Scientist: The target is a bacterial DUF488 domain-containing protein: MTVRIVRLGSPRTEDEGTRIGTVRRPPRGVPKAEFASGNWYDVWYPNLAPSLETMKLGQAAASPEQWRAFEKQYKSEMSTPETSRTIELLATLSRQSNFSVGCYCEDEAHCHRSILRHLLEQAGADVHP

The starting nanobody, numbered sequentially along its chain, is: EVQLVESGGGLVQPGGSLRLSCAASGFTLKKYSMAWFRQAPGKEREFVAESYSDDSTEYGASVVGRFTMSRDDSKNTVYLQMNSLRAEDTAVYYCAAEGDDNGFGKMDYWGQGTLVTVSS

A model of the two together, with the target as the first chain:
């Protein structure tokens, strides 16, 4: 059993399980009835998304130093009791069931889901490669 | 070639108003998220405002209630109306564009910036 880190909107794998959208907003231009059938997500969970200002810091990052500033701020937001306990919960569940978490960005390396992957790994999650 | 050209910057007194424009060429504004960022000397680039393709807008906490962003798709131009200006609004203001309205990756295009100076 494993958690996958996915791009929302991408095709599903056969045993992916529930797709959790860790994004601040639903996909624009998509009717709610099509969120699951369009492979966006099954469950919306914005509490693991970066805040608006943190997200914009990442979007404007042009250097490794600026990206590191985004990473630090997102990790800080994921250190609250609510967020850190949710990450621990997901990490535990990942060893006993299949599910995925994701965000919209094409490139994982420049998206908060790359950091969420590491936070889940640090919490003992079984993370699919 | 894609270009974003900002204009309208200048010197203004505290409490004053200024309107910035960003003219886009090389793509259709209608399909893009358009944003304003600013950078003061010695500081990191700060989010100011974003207008999405569905006409919704978001503002940075430091400017909400004072700045209004708008877009004119027929002129391929976005605007930033800045009211109640303060010394801390002094910065180079940048226009930026992203073609994936749902994506939260890096902005695809940036303008060269226009300087706004707020001083007494």
């Amino acid at each position: 059993m494993t958690v996958r880190i996915v791009r929302l909107g991408s095709p599903r794998t056969e045993d992916e399980g529930t797709r959790i959208g860790t994004v601040r907003r639903p996909p624009r231009g998509v009717p709610k009835a099509e969120f699951a059938s369009g492979n966006w997500y099954d469950v919306w969970y914005p509490n693991l998304a970066p805040s608006l200002e943190t997200m914009k810091l990442g979007q404007a990052a042009a250097s490794p130093e600026q990206w590191r500033a985004f990473e630090k701020q997102y990790k800080s937001e994921m250190s609250t009791p609510e967020t850190s306990r949710t990450i621990e919960l997901l990490a535990t569940l990942s060893r006993q069931s299949n599910f995925s978490v994701g965000c919209y960005c094409e490139d994982e390396a420049h998206c908060h889901r790359s950091i969420l992957r590491h936070l889940l790994e640090q919490a003992g999650a079984d993370v699919h490669p | 070639e894609v270009q974003l050209v900002e204009s309208g910057g200048g010197l203004v007194q505290p409490g004053g108003s200024l309107r910035l424009s960003c003219a886009a060429s090389g793509f259709t504004l209608k399909k893009y998220s358009m944003a304003w960022f600013r950078q003061a000397p010695g500081k990191e680039r700060e989010f100011v405002a974003e207008s999405y393709s569905d006409d919704s807008t978001e503002y940075g906490a430091s400017v909400v209630g004072r700045f209004t962003m708008s877009r004119d798709d027929s002129k391929n131009t976005v605007y930033l109306q800045m009211n109640s200006l303060r010394a801390e609004d002094t910065a180079v203001y940048y226009c930026a564009a992203e073609g994936d309205d749902n994506g939260f990756g890096k902005m695809d295009y940036w303008g060269q910036g226009t300087l706004v100076t707020v001083s007494s």

Colleague: Every structure and change in binding here is computed rather than measured.

Scientist: The first trial swaps the binder's Y to K at position 52, in CDR2, where the ring rests against target R28. What happens?

Colleague: A large predicted loss, with no reliable pose. Lysine probably sacrifices ring packing while bringing positive charge near an arginine.

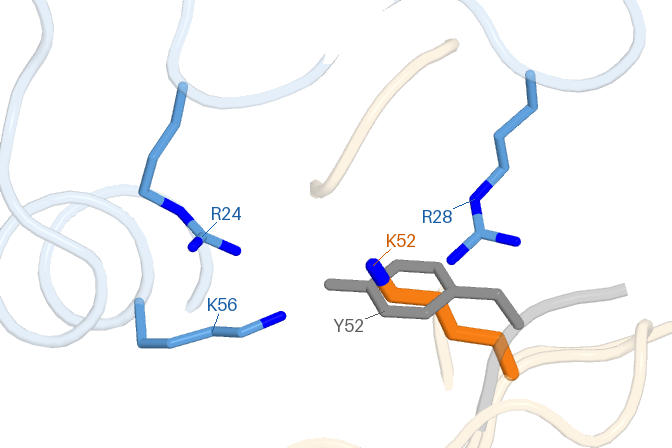
Y to K at position 52 near target R24, R28 and K56, with old side chains gray, new ones orange and target residues blue. Dashes in these pictures mark polar contacts in a single prediction; the text goes by what most predictions agree on, which may be fewer bonds.

Scientist: And G to W at position 105, in CDR3? That glycine's backbone hydrogen-bonds to target Q59.

Colleague: It is computed to be unfavorable, and the pose is uncertain. Tryptophan may be too bulky here.

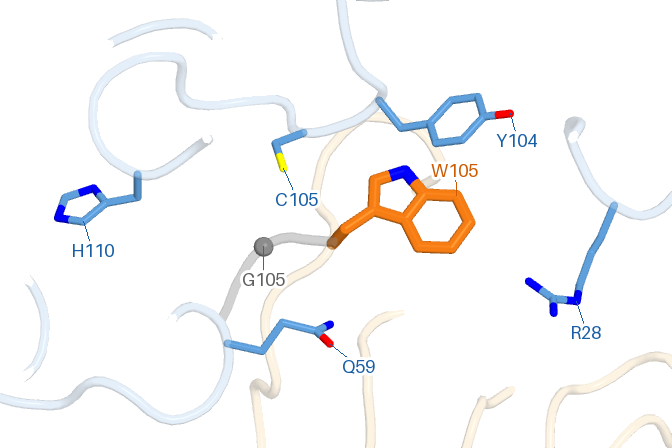
G to W at position 105, overlaid on the parent's pose near target Q59 and Y104.

Scientist: Next come Y to F at position 52, D to G at 54, D to S at 101 and G to T at 103. On the target, Y52 packs against R28, D54 salt-bridges it, D101 grazes it, and G103 brushes Q59.

Colleague: This is a much poorer predicted binder, with no dependable pose. Losing D54's charge could matter, but no swap is isolated.

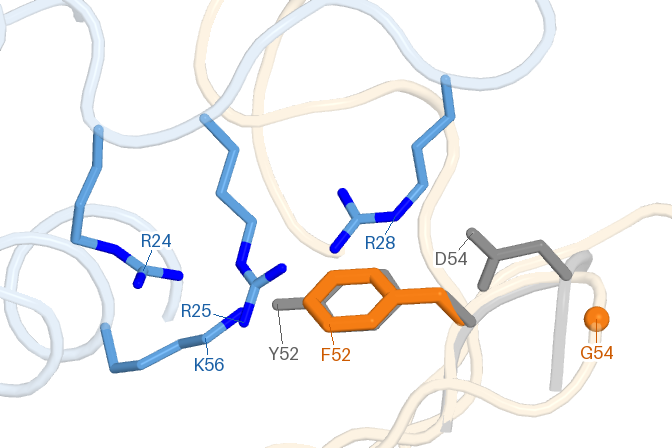
Y to F at position 52 and D to G at 54, overlaid on the parent's pose near target R25 and R28.

Scientist: What about Y to F at position 59, D to L at 101, F to L at 104 and G to P at 105? Y59 skims target L52, and F104 lies against target M55 and Y104.

Colleague: Together they are predicted to be neutral, so the parent stays. The pose shifts: L101 meets target P27, W40 and Y104, L104 meets Y104 and C105, and P105 meets M55, W67, F70 and C105. Binder D54 trades R28 for R25. New hydrophobic packing may just offset what framework F37 and F47 lose on the target helix.

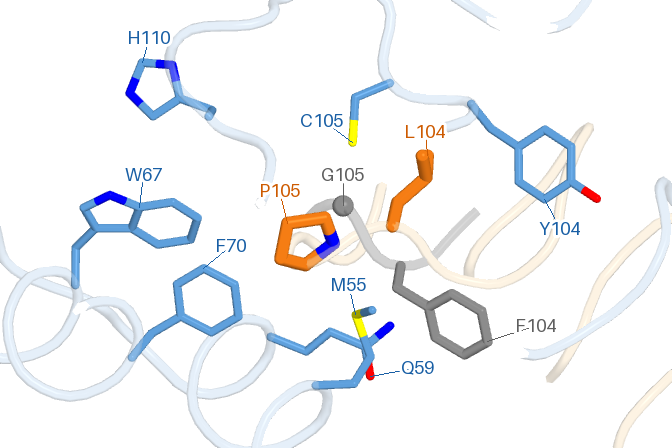
G to P at position 105 and F to L at 104 near target M55, W67 and Y104, with the old binder overlaid on the new pose.

Scientist: Now E to W at position 50, N to W at 102, F to L at 104 and G to N at 105? E50 salt-bridges target K56, while N102 touches target Y104 and hydrogen-bonds to R28's backbone.

Colleague: The predicted effect is strongly negative, and placement is unreliable. Replacing both polar partners with bulky rings is a plausible cause.

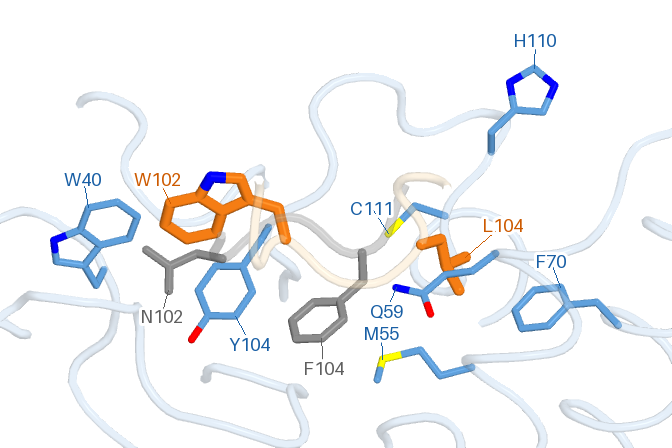
F to L at position 104 and N to W at 102 near target W40, M55 and Y104.

Scientist: Suppose E to D at position 50, D to V at 54, Y to G at 59 and F to M at 104, involving the bridges to target K56 and R28.

Colleague: A large predicted loss, without a trustworthy pose. Aspartate may fall short of K56, and valine cannot form a salt bridge.

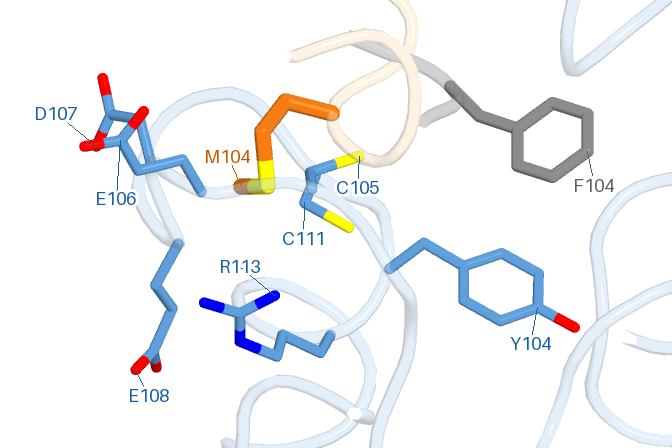
F to M at position 104, overlaid on the parent's pose near target Y104, C105 and E106.

Scientist: Then E to D at position 98, D to E at 100, N to Q at 102 and G to A at 103? E98 hydrogen-bonds to target Q59, and D100 has no consistent partner.

Colleague: The set is predicted to be deleterious, with an unresolved pose. Even conservative swaps alter reach, perhaps disturbing N102's hydrogen bond.

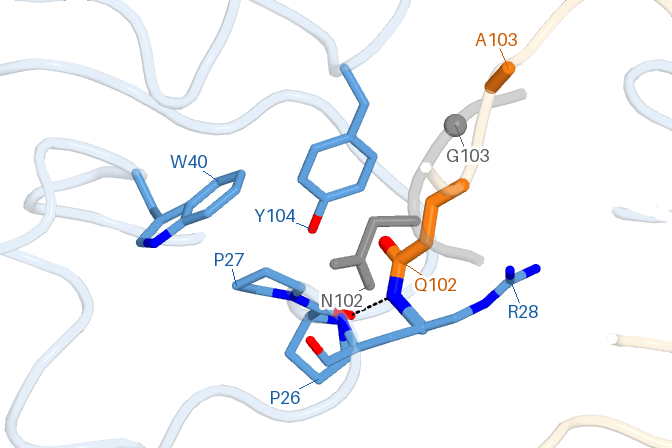
N to Q at position 102 and G to A at 103 near target P27, R28 and Y104.

Scientist: How does K to R at position 106 fare? This CDR3 lysine hydrogen-bonds to the backbone of target A61.

Colleague: It is a better predicted binder and becomes the parent. Arginine packs against target H110, where its flat guanidinium group probably suits the ring.

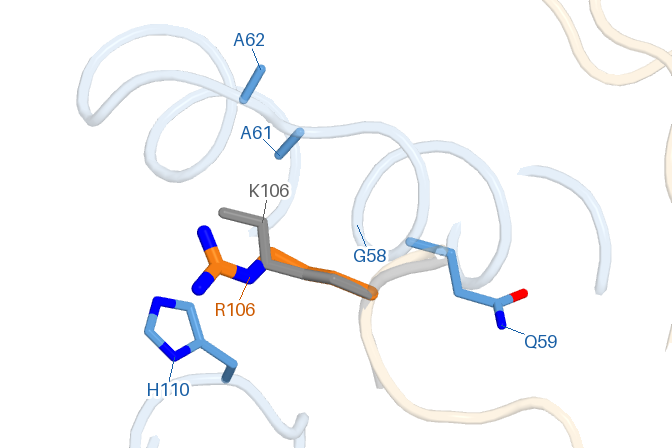
K to R at position 106 near target Q59, A61 and H110.

Scientist: Next are E to M at position 98, D to S at 101, F to G at 104 and M to I at 107. E98 bonds to target Q59, D101 has no stable contact, F104 touches target M55 and Y104, and M107 packs against Q59 and pairs with its backbone.

Colleague: A predicted gain, and all four carry forward. M98 packs against Q59, S101's backbone bonds to R28, and I107 keeps the backbone pairing. G104 makes little contact and G105 loses its Q59 bond, but N102 reaches target P27 and R106 reaches Q59. The loop may settle better, though the credit can't be divided.

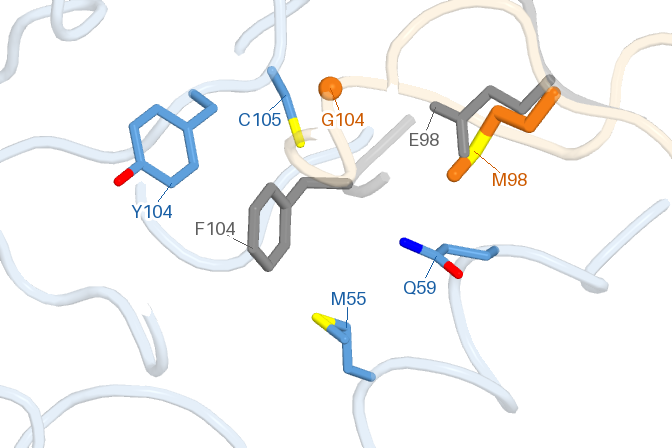
F to G at position 104 and E to M at 98 near target M55, Q59 and Y104.

Scientist: And D to E at position 100 alone? The aspartate now just brushes target Y104.

Colleague: The predicted effect is negligible, so it isn't kept. E100 salt-bridges target R28, but S101 loses its bond there, which may cancel the benefit.

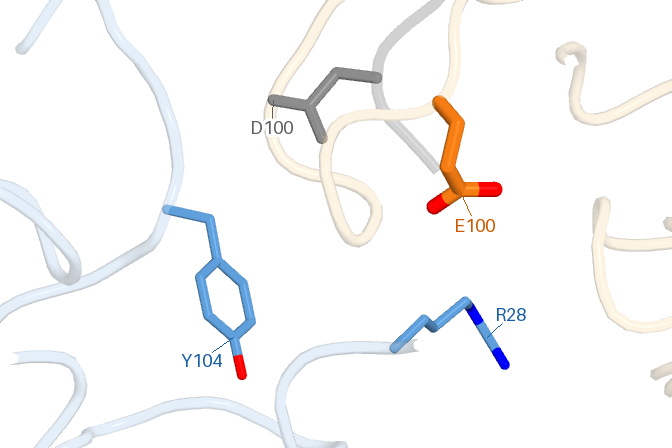
D to E at position 100 near target R28 and Y104.

Scientist: Consider E to F at position 58, Y to V at 59, S to W at 101 and I to D at 107. E58, in CDR2, salt-bridges target R24 and R25 and touches L52; the others meet L52, R28 and Q59, respectively.

Colleague: That is computed to be very unfavorable, with no convincing pose. Phenylalanine cannot balance the arginines, and aspartate may unsettle the pairing with Q59.

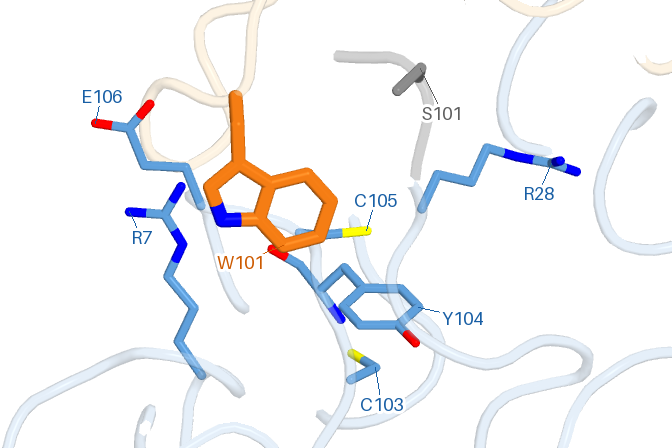
S to W at position 101, overlaid on the parent's pose near target R28 and Y104.

Scientist: What of E to Y at position 50, D to E at 54, E to N at 58 and I to F at 107? Those acids bridge to the target's basic residues, and I107 pairs with Q59.

Colleague: A far poorer predicted binder, with no clear placement. Removing the charges facing K56, R24 and R25 probably contributes.

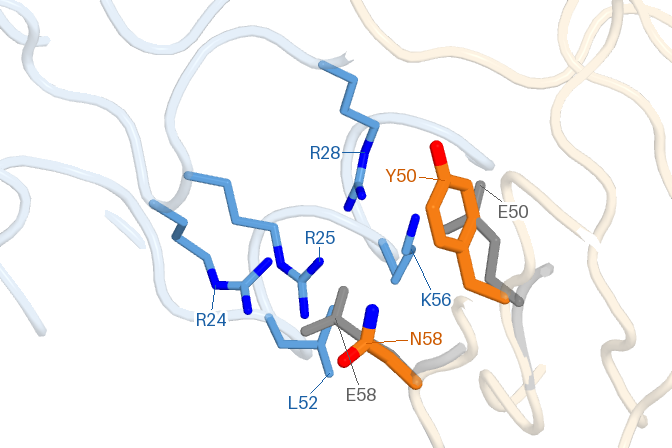
E to N at position 58 and E to Y at 50, overlaid on the parent's pose near target R24, R25 and K56.

Scientist: How about G to L at position 103, which lightly touches target Q59 and C105?

Colleague: The predicted effect is negative. Leucine reaches target W40 and G105 regains its Q59 bond, but S101 loses R28 and N102 loses Y104. The added bulk seems to displace its neighbors.

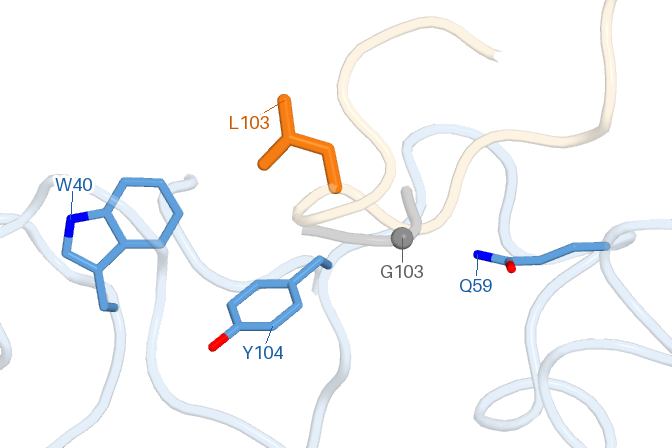
G to L at position 103 near target W40, Q59 and Y104.

Scientist: And just E to Q at position 58, the partner of target R24 and R25?

Colleague: It is predicted to be deleterious. Glutamine still touches L52 and hydrogen-bonds to R24, but the salt bridges vanish. With shape nearly unchanged, charge is the likely reason.

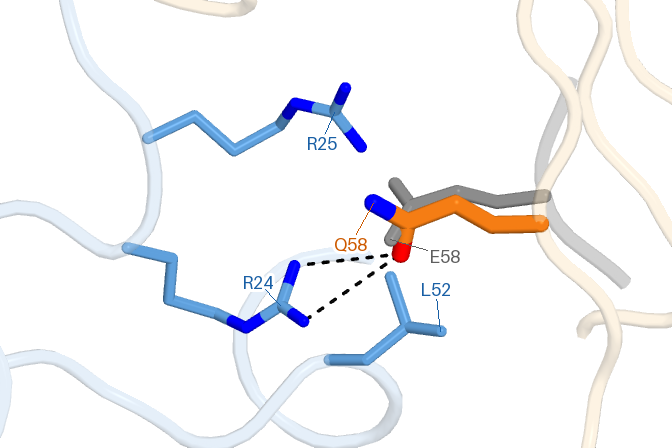
E to Q at position 58 near target R24, R25 and L52.

Scientist: Take I to T at position 107, whose backbone pairs with target Q59.

Colleague: The predicted loss is large, and the pose becomes uncertain. A backbone contact doesn't explain that; perhaps a larger aliphatic side chain supports the loop.

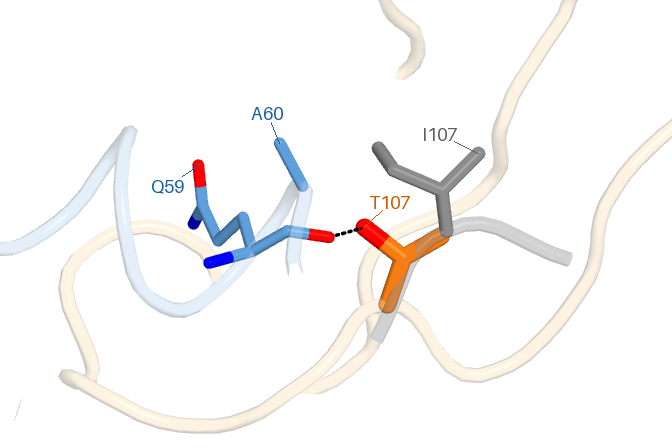
I to T at position 107 near target Q59 and A60.

Scientist: What does S to W at position 101 do alone? Serine's backbone bonds to target R28.

Colleague: It is computed to be unfavorable. Tryptophan packs against R28 instead, while R106 loses its Q59 and A61 contacts, suggesting that the disturbance travels along CDR3.

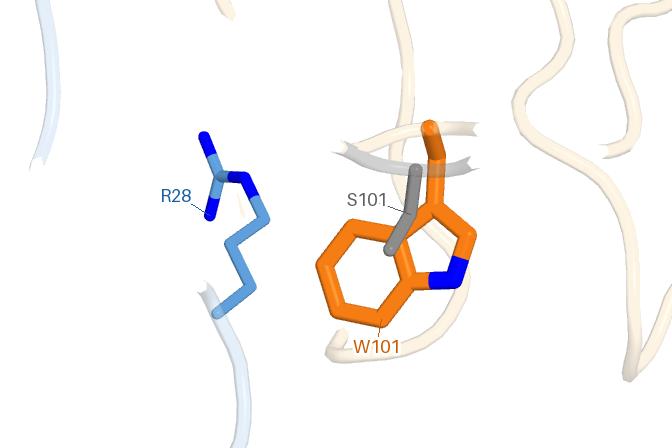
S to W at position 101 near target R28.

Scientist: Now Y to E at position 52, S to P at 101, G to V at 103 and R to S at 106? Y52 and S101 meet target R28, G103 grazes Q59 and C105, and R106 engages Q59, A61 and H110.

Colleague: The predicted effect is sharply negative. In a shifted pose, E52 bridges to R25 and P101 touches R28, but binder D54 and S56 release R28. V103 and S106 make only glancing contact. The new bridge apparently cannot repay the losses.

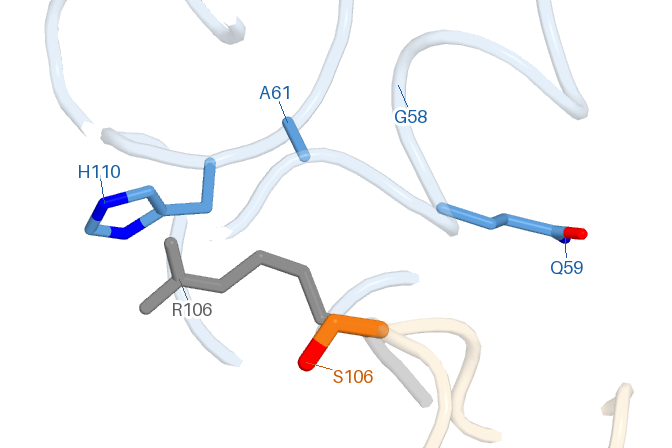
R to S at position 106 near target Q59, A61 and H110.

Scientist: And E to D at position 58, Y to L at 59, D to L at 100 and S to R at 101? They contact the target's R24/R25 pair, L52, Y104 and R28, respectively.

Colleague: A large predicted loss. D58 keeps its bridges and Y52 gains R24 and R25, but N102 loses its R28 bond and R106 loses Q59 and A61. L100 has no lasting partner, and R101 only grazes target E106. The trouble may lie in CDR3.

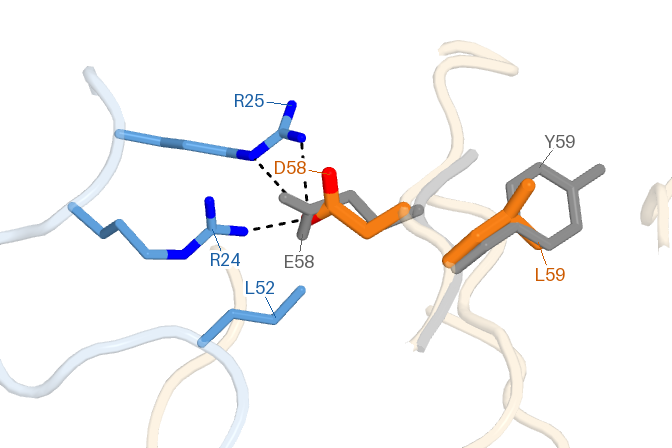
E to D at position 58 and Y to L at 59 near target R24, R25 and L52.

Scientist: Which design is best overall?

Colleague: The parent carrying M98, S101, G104, R106 and I107. It is a much better predicted binder than the start, with a moderately confident interface: EVQLVESGGGLVQPGGSLRLSCAASGFTLKKYSMAWFRQAPGKEREFVAESYSDDSTEYGASVVGRFTMSRDDSKNTVYLQMNSLRAEDTAVYYCAAMGDSNGGGRIDYWGQGTLVTVSS

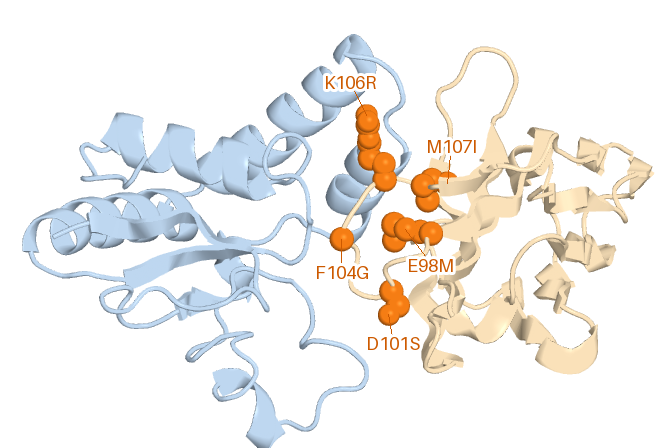
The final complex, with the target pale blue, the binder pale orange and changed side chains as orange spheres.

Scientist: So what does this target want?

Colleague: The predictions favor acids at binder positions 50, 54 and 58, facing target K56, R28 and R24/R25, with the clearest evidence at 58. Binder Y52 and S56 also hold R28, while framework F37, F47 and W110 cover the target helix from L52 to A60.

In CDR3, they favor arginine at 106 against target H110, and aliphatic I107 pairing with Q59. M98 against Q59, a small S101 and polar N102 beside R28, and G104 are supported mainly as a group. Avoid lysine at 52, neutralizing 58, threonine at 107 and bulky side chains at 101, 103 or 105, unless other loop changes accommodate them.